Engineer: The target is an MGMT family protein from Glycomycetaceae, possibly a single domain of it: MQEHEWSEQVEEVLNRLPEGTWTSYGELAELVGTGPRQVARFLAQGYGVANAFRVLRSNGTVSDGFRWSNPTYPDVHDALRCAGIRLSTNRVADSAQRLDAEELRELLKPDFEAHS

The starting binder is a nanobody, numbered sequentially rather than by an antibody scheme: QVQLVESGGGLVQTGGSLRLSCAASGRTFSIDVMGWFRQAPGKEREFVSSINLKWNLRFYANSVKGRFTISRDNAKNTVYLQMNSLKAEDTAVYYCAAVEGGPIRLRSPEEADYWGQGTQVTVSS

A model of the two together, with the target as the first chain:
Amino acid sequence: MQEHEWSEQVEEVLNRLPEGTWTSYGELAELVGTGPRQVARFLAQGYGVANAFRVLRSNGTVSDGFRWSNPTYPDVHDALRCAGIRLSTNRVADSAQRLDAEELRELLKPDFEAHS
Amino acid sequence: QVQLVESGGGLVQTGGSLRLSCAASGRTFSIDVMGWFRQAPGKEREFVSSINLKWNLRFYANSVKGRFTISRDNAKNTVYLQMNSLKAEDTAVYYCAAVEGGPIRLRSPEEADYWGQGTQVTVSS
């Protein structure tokens, strides 16, 4: 894995995602000061990054390149529903559940209260 | 079943500070989000700030970032809005709002389940 000063911050914020929320590659990239492709590459190569499946394209769809690290894991859309994310009939995640970069920054503050 | 009472409004000079309070009473255990909206004469009610009480997440309108801070008292069903560096354009009636269950945030008036009566903030030069 490449050494990135921002990768630890991405891992921490994803570990803290509230139930029923998702974010996009672009919002994570804005949060940590890099590009969306760099974030996507990191997530595709990282083992055990919590909630990586909850990082979607900006329009709320699963990236074509998304792969589980373990092929026995469930359909990603079922996993999203189990995480409390609403999907349309076209498998588009509800935009009201998306956290933007500023909202993601709130998850990193010391008074954030992680639940579930 | 939930009543919201605002306090702390008043007249203040440009650059001054005020602290608004909103006390919630009644069946407050189901309230997940509380927040502040404001309405100036001739304008629509607009979002100012909200706090998700489950996660302690805070949200702000762009026009108030860096100047206003929302907070809560864990021992009371009370939220606060600390307003610093006040400008004439902050003059408005400020309303407390609350939402039962569901959403992570409150950003539009249509989402609110409960409203307070409002408190006037007037910023004079």

Where does it sit?

Analyst: Its CDR2 and CDR3 loops meet the target's helical A96 and E103–L107 stretch, plus loops around P18, R98 and F112. Framework K65 forms a salt bridge with target E102. Every structure and outcome here is computed, not measured.

Engineer: Take F59Y in CDR2 with P103A, I104S and R107V in CDR3. F59 packs against target E103, R107 pairs with that glutamate, I104 rests on target P18 and T21, and binder P103 has no steady contact. Harmful or helpful?

Analyst: Very helpful, the prediction says, so this variant becomes the reference. Y59 adds a hydrogen bond to target E103, and S104 bonds to the target's A96 backbone. A103 and V107 make no lasting contact. The pose shifts: binder W55 leaves target F112 and E113 for T21, Q97 and L99. With the mutations combined, none can take sole credit.

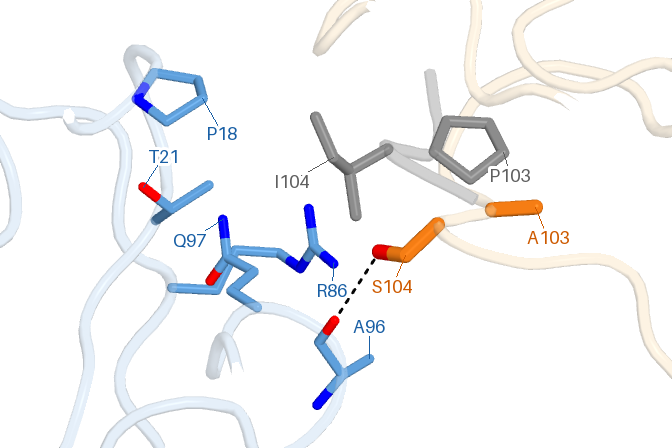
I104S and P103A near target P18, T21, A96 and Q97, with old side chains gray, new ones orange and target residues blue. Only one of the repeated predictions is pictured each time, with dashes for its possible hydrogen bonds; the text follows the consensus of the predictions, so the two can differ.

Engineer: What verdict would you give W55F, N56R, Y59V and S104D? In CDR2, W55 lies against target P18, T21, Q97 and L99, and N56 bonds to the target's E113 backbone. Y59 and S104 hold their new bonds.

Analyst: Unfavourable; predicted binding drops sharply, and no reliable pose emerges. Several contact residues change together, so the cause is unclear.

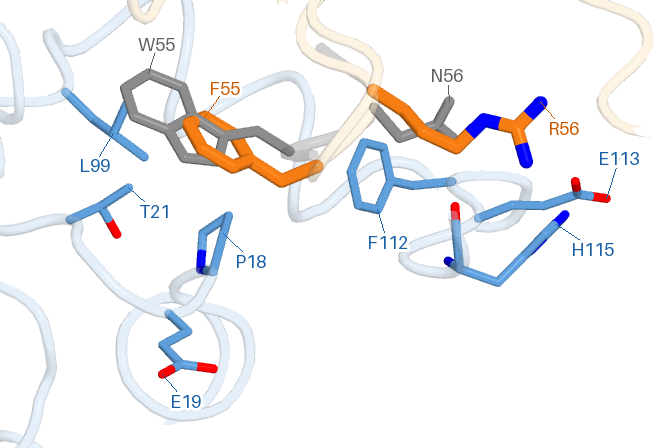
W55F and N56R, overlaid on the reference pose, near target P18, L99 and E113.

Engineer: With N56D, R58I, Y59F and E100D, does the binder become less sticky? N56 and Y59 bond to target E113 and E103; R58 and E100 have no steady partner.

Analyst: Yes, much less in the model, with no dependable placement. Losing the tyrosine hydroxyl could contribute, as could adding negative charge beside an acidic surface.

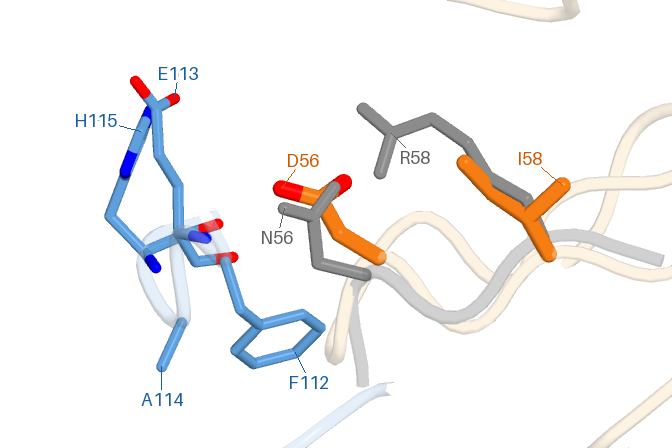
N56D and R58I, overlaid on the reference pose, near target F112 through H115.

Engineer: Is binding worse or better with L53Q, W55F, G102W and R105N? Binder L53 has no steady contact, G102 grazes target R86, and W55 covers the P18–L99 patch. R105, in CDR3, bonds to the target's A96 and R98 backbones and pairs with E103.

Analyst: Predicted to be far worse, with the pose uncertain. Shrinking both W55 and R105 plausibly removes too much support.

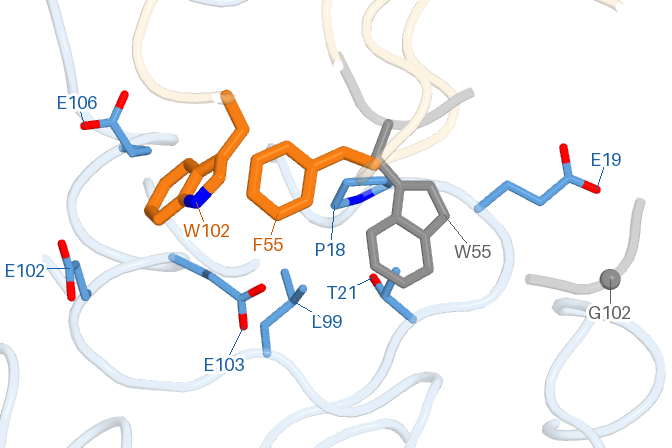
W55F and G102W, with target P18, T21, L99 and E103.

Engineer: Weaker or stronger with Y59F, V99R, S104F and E110D? Y59 and S104 bond to target E103 and A96; binder V99 and E110 touch nothing consistently.

Analyst: Much weaker, as modelled, and without a convincing pose. Both phenylalanines replace hydroxyl-bearing contact residues, which may explain it.

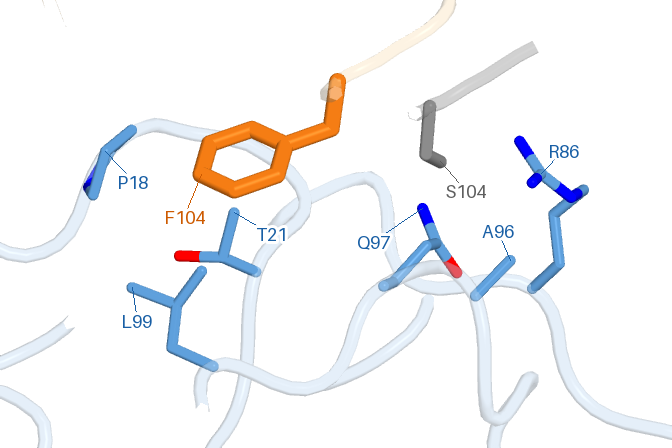
S104F near target T21, A96 and Q97.

Engineer: Are L53N, L57R, G102R and S104T an upgrade? L57, in CDR2, packs against target L99, E103 and F112. S104 bonds to target A96, while L53 and G102 contribute little contact.

Analyst: No, a large predicted downgrade, with no settled pose. Arginine may suit leucine's partly greasy niche poorly, but that mutation isn't isolated.

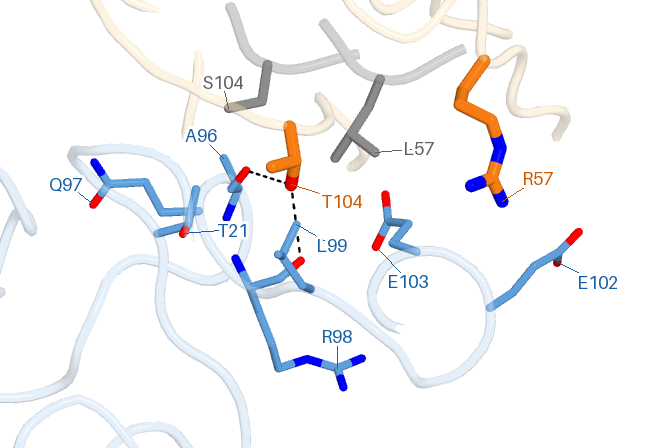
S104T and L57R near target A96, L99 and E103.

Engineer: Is R58H alone harmful or helpful? The arginine pairs with target E106 and D111 in the starting design but has no steady partner in the reference.

Analyst: Helpful, by the prediction, and it becomes the reference. H58 hydrogen-bonds to target E106 through both backbone and side chain, and binder L57 now packs on E106 too. The shorter polar side chain probably fits the shifted pose better.

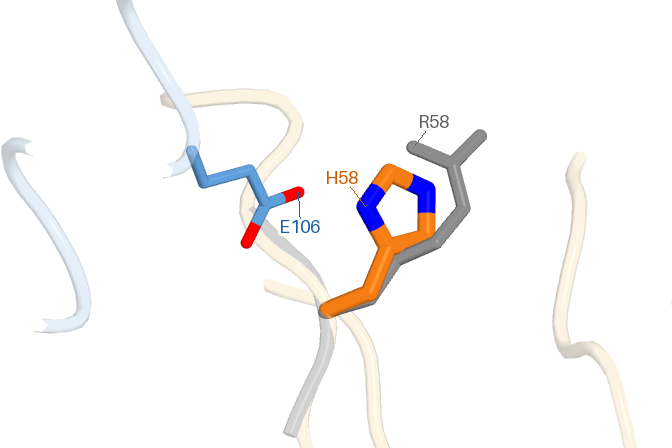
R58H beside target E106.

Engineer: Your verdict on G102P? That CDR3 glycine only brushes target R86.

Analyst: Strongly unfavourable for predicted binding, and the pose becomes unreliable. So faint a contact doesn't explain that. The loop may need backbone freedom that proline removes.

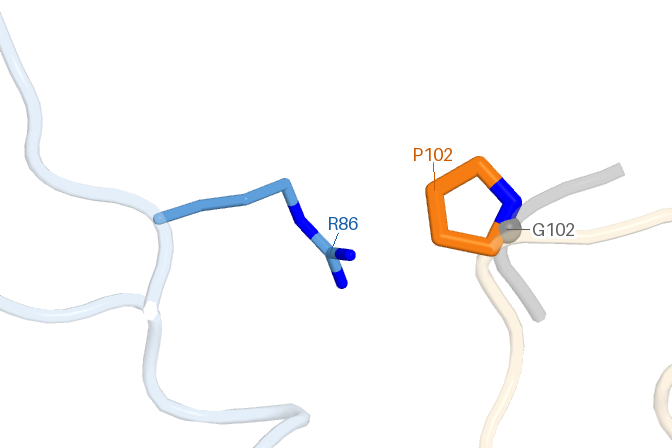
G102P, overlaid on the reference pose, near target R86.

Engineer: Is it less sticky with N56T, Y59R, G102L and S104R? N56, Y59 and S104 bond to target E113, E103 and A96, respectively, and G102 grazes R86.

Analyst: Yes, much less, computationally. R59 forms salt bridges with target D100, E102 and E103, but T56 and L102 make only glancing contact, R104 finds no steady partner, and W55 loses target Q97. Added charge pairing apparently cannot offset the other changes.

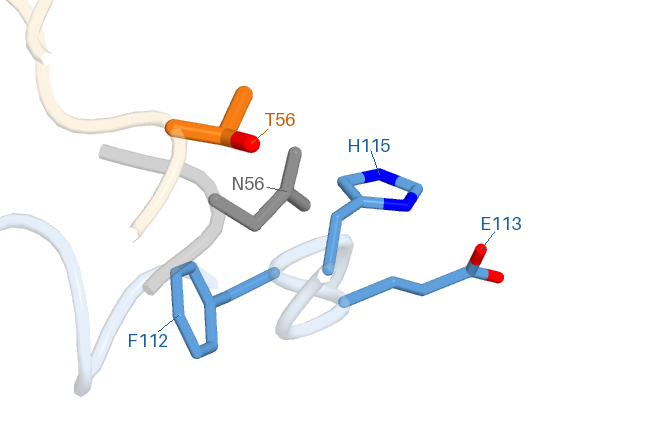
N56T near target F112, E113 and H115.

Engineer: Worse or better with S104I, trading the bond to the target's A96 backbone for the original side chain?

Analyst: Worse, in the model. I104 packs on target T21 and Q97, while binder W55 loses those residues and L99 and returns to F112. I infer that serine both supplies a bond and leaves room for the tryptophan.

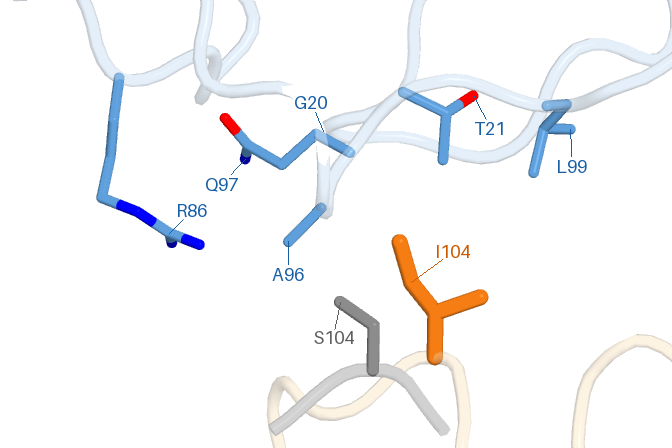
S104I near target T21, A96, Q97 and L99.

Engineer: Weaker or stronger with just Y59F? The tyrosine packs against target E103 and hydrogen-bonds to it.

Analyst: Far weaker, as predicted, with no trustworthy pose. Only the hydroxyl goes, so its bond to the glutamate looks important in this arrangement, even though the starting design docks with phenylalanine.

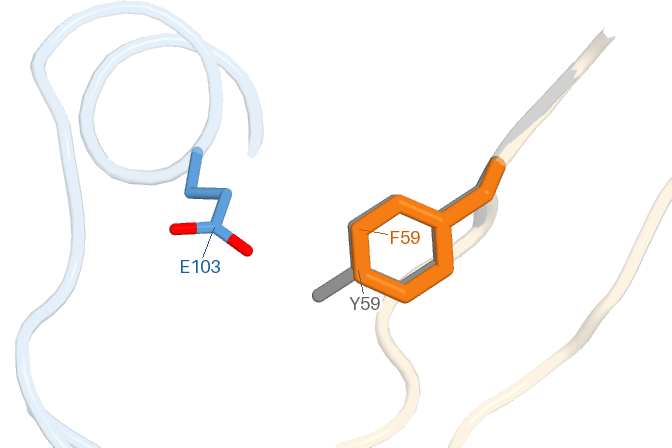
Y59F, overlaid on the reference pose, beside target E103.

Engineer: Is the variant with L53N, N56P, Y59K and S104P an upgrade? L53 skims target H115; the others bond to target E113, E103 and A96.

Analyst: No, the model makes it a steep downgrade and cannot place it confidently. Prolines lack the old hydrogen-bond donors and may distort both loops, though the blame can't be apportioned.

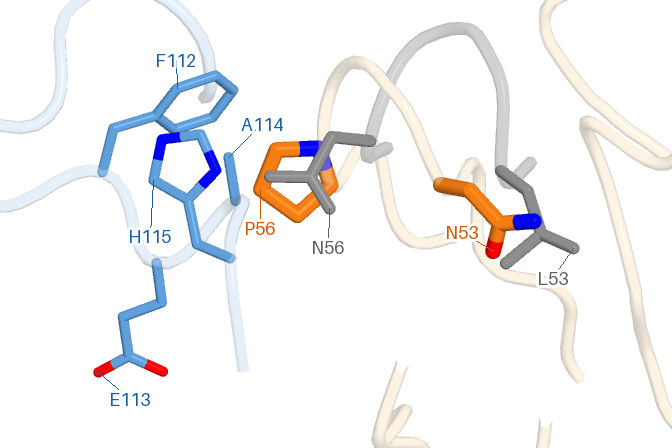
N56P and L53N, with target F112 through H115.

Engineer: H58V replaces the histidine bonded to target E106. Harmful or helpful?

Analyst: Very harmful, going by the prediction; the placement is uncertain. Valine cannot make the side-chain bond. Yet arginine supports a pose without it, so valine's branched, nonpolar shape may also fit badly.

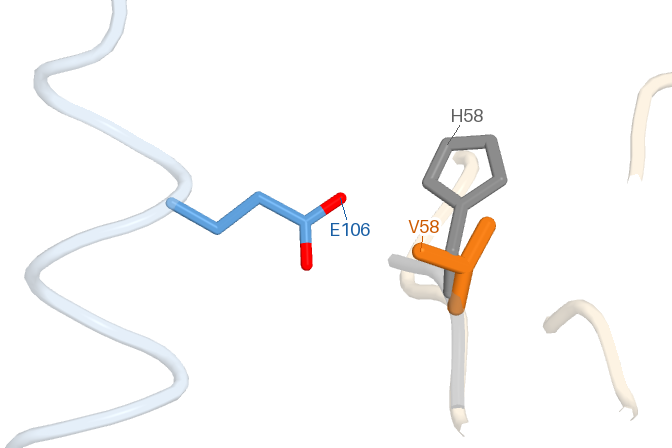
H58V, overlaid on the reference pose, beside target E106.

Engineer: What's the verdict on N56F, where asparagine bonds to the target's E113 backbone?

Analyst: Unfavourable; computed binding goes down. F56 only brushes target E106, F112, E113 and A114. It seems to give up a directed bond without gaining snug packing.

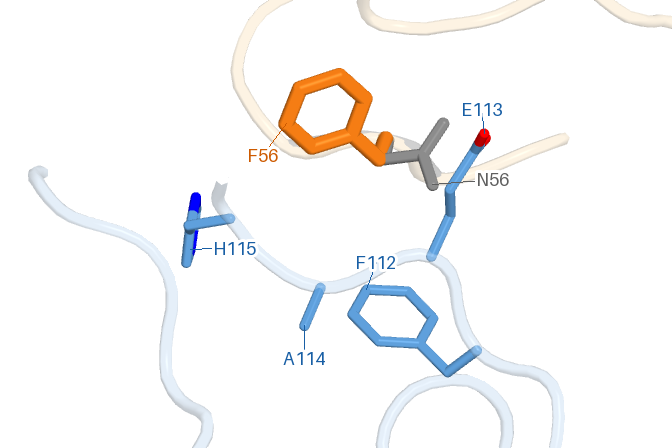
N56F near target F112, E113 and A114.

Engineer: Does stickiness fall with W55F, L57Q, H58L and G102F? W55 covers the target's P18–L99 patch, L57 packs on target L99, E103 and E106, H58 bonds to E106, and G102 grazes R86.

Analyst: Yes, heavily in the prediction, and no clear pose remains. Reduced hydrophobic packing and the missing histidine bond could both contribute.

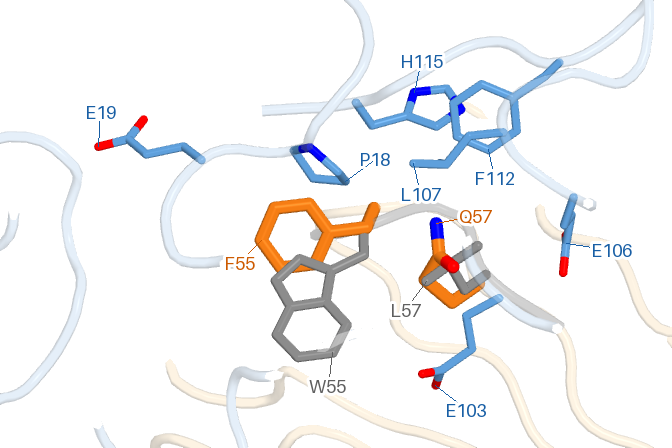
W55F and L57Q, overlaid on the reference pose, near target P18, E103 and E106.

Engineer: Worse or better with R105H? The arginine bonds to the target's A96 and R98 backbones and forms a salt bridge with E103.

Analyst: Much worse, as modelled, with the pose in doubt. Histidine is shorter and mostly uncharged, so it probably cannot span those partners.

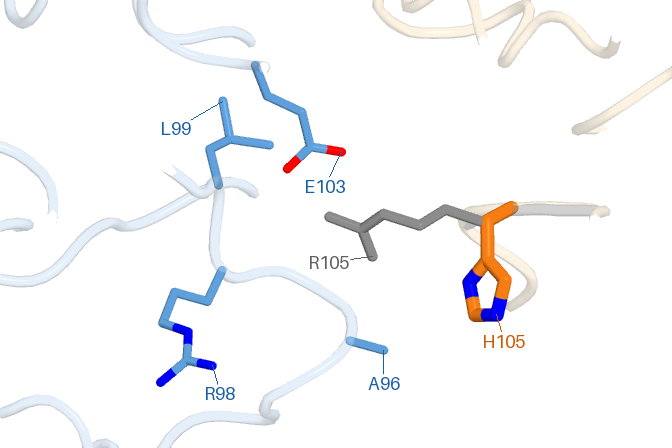
R105H, overlaid on the reference pose, near target A96, R98 and E103.

Engineer: Which design comes out best overall?

Analyst: The one carrying R58H, F59Y, P103A, I104S and R107V. It has a confidently modelled interface and is predicted to bind far better than the start: QVQLVESGGGLVQTGGSLRLSCAASGRTFSIDVMGWFRQAPGKEREFVSSINLKWNLHYYANSVKGRFTISRDNAKNTVYLQMNSLKAEDTAVYYCAAVEGGASRLVSPEEADYWGQGTQVTVSS

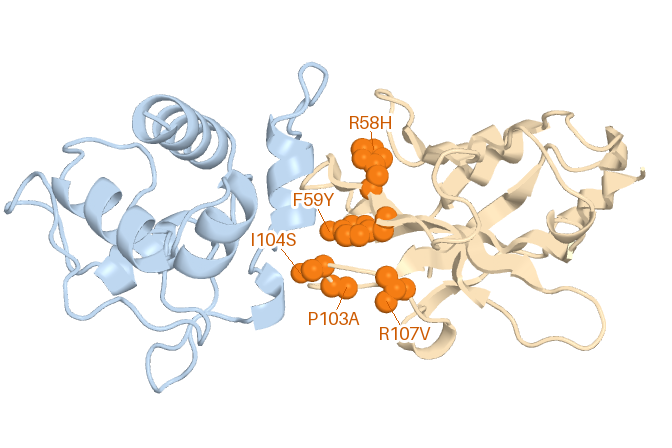
The final complex, with the target pale blue, the binder pale orange and side chains that differ from the start as orange spheres.

Engineer: What does this target want from a binder?

Analyst: The predictions favor precise polar contacts around a hydrophobic core. On the binder, that means Y59's hydroxyl and R105's long, charged side chain for target E103, H58 for E106, and K65 for E102. R105 and the small, polar N56 and S104 engage the target's backbone. W55 and L57 supply the packing around target L99, although their replacements appear only in combinations.

The predictions argue against bulky nonpolar residues at binder positions 56 and 104, valine at 58, losing the hydroxyl at 59, proline at 102 and histidine at 105. Extra salt bridges are no guarantee of better predicted binding, even on this acidic surface.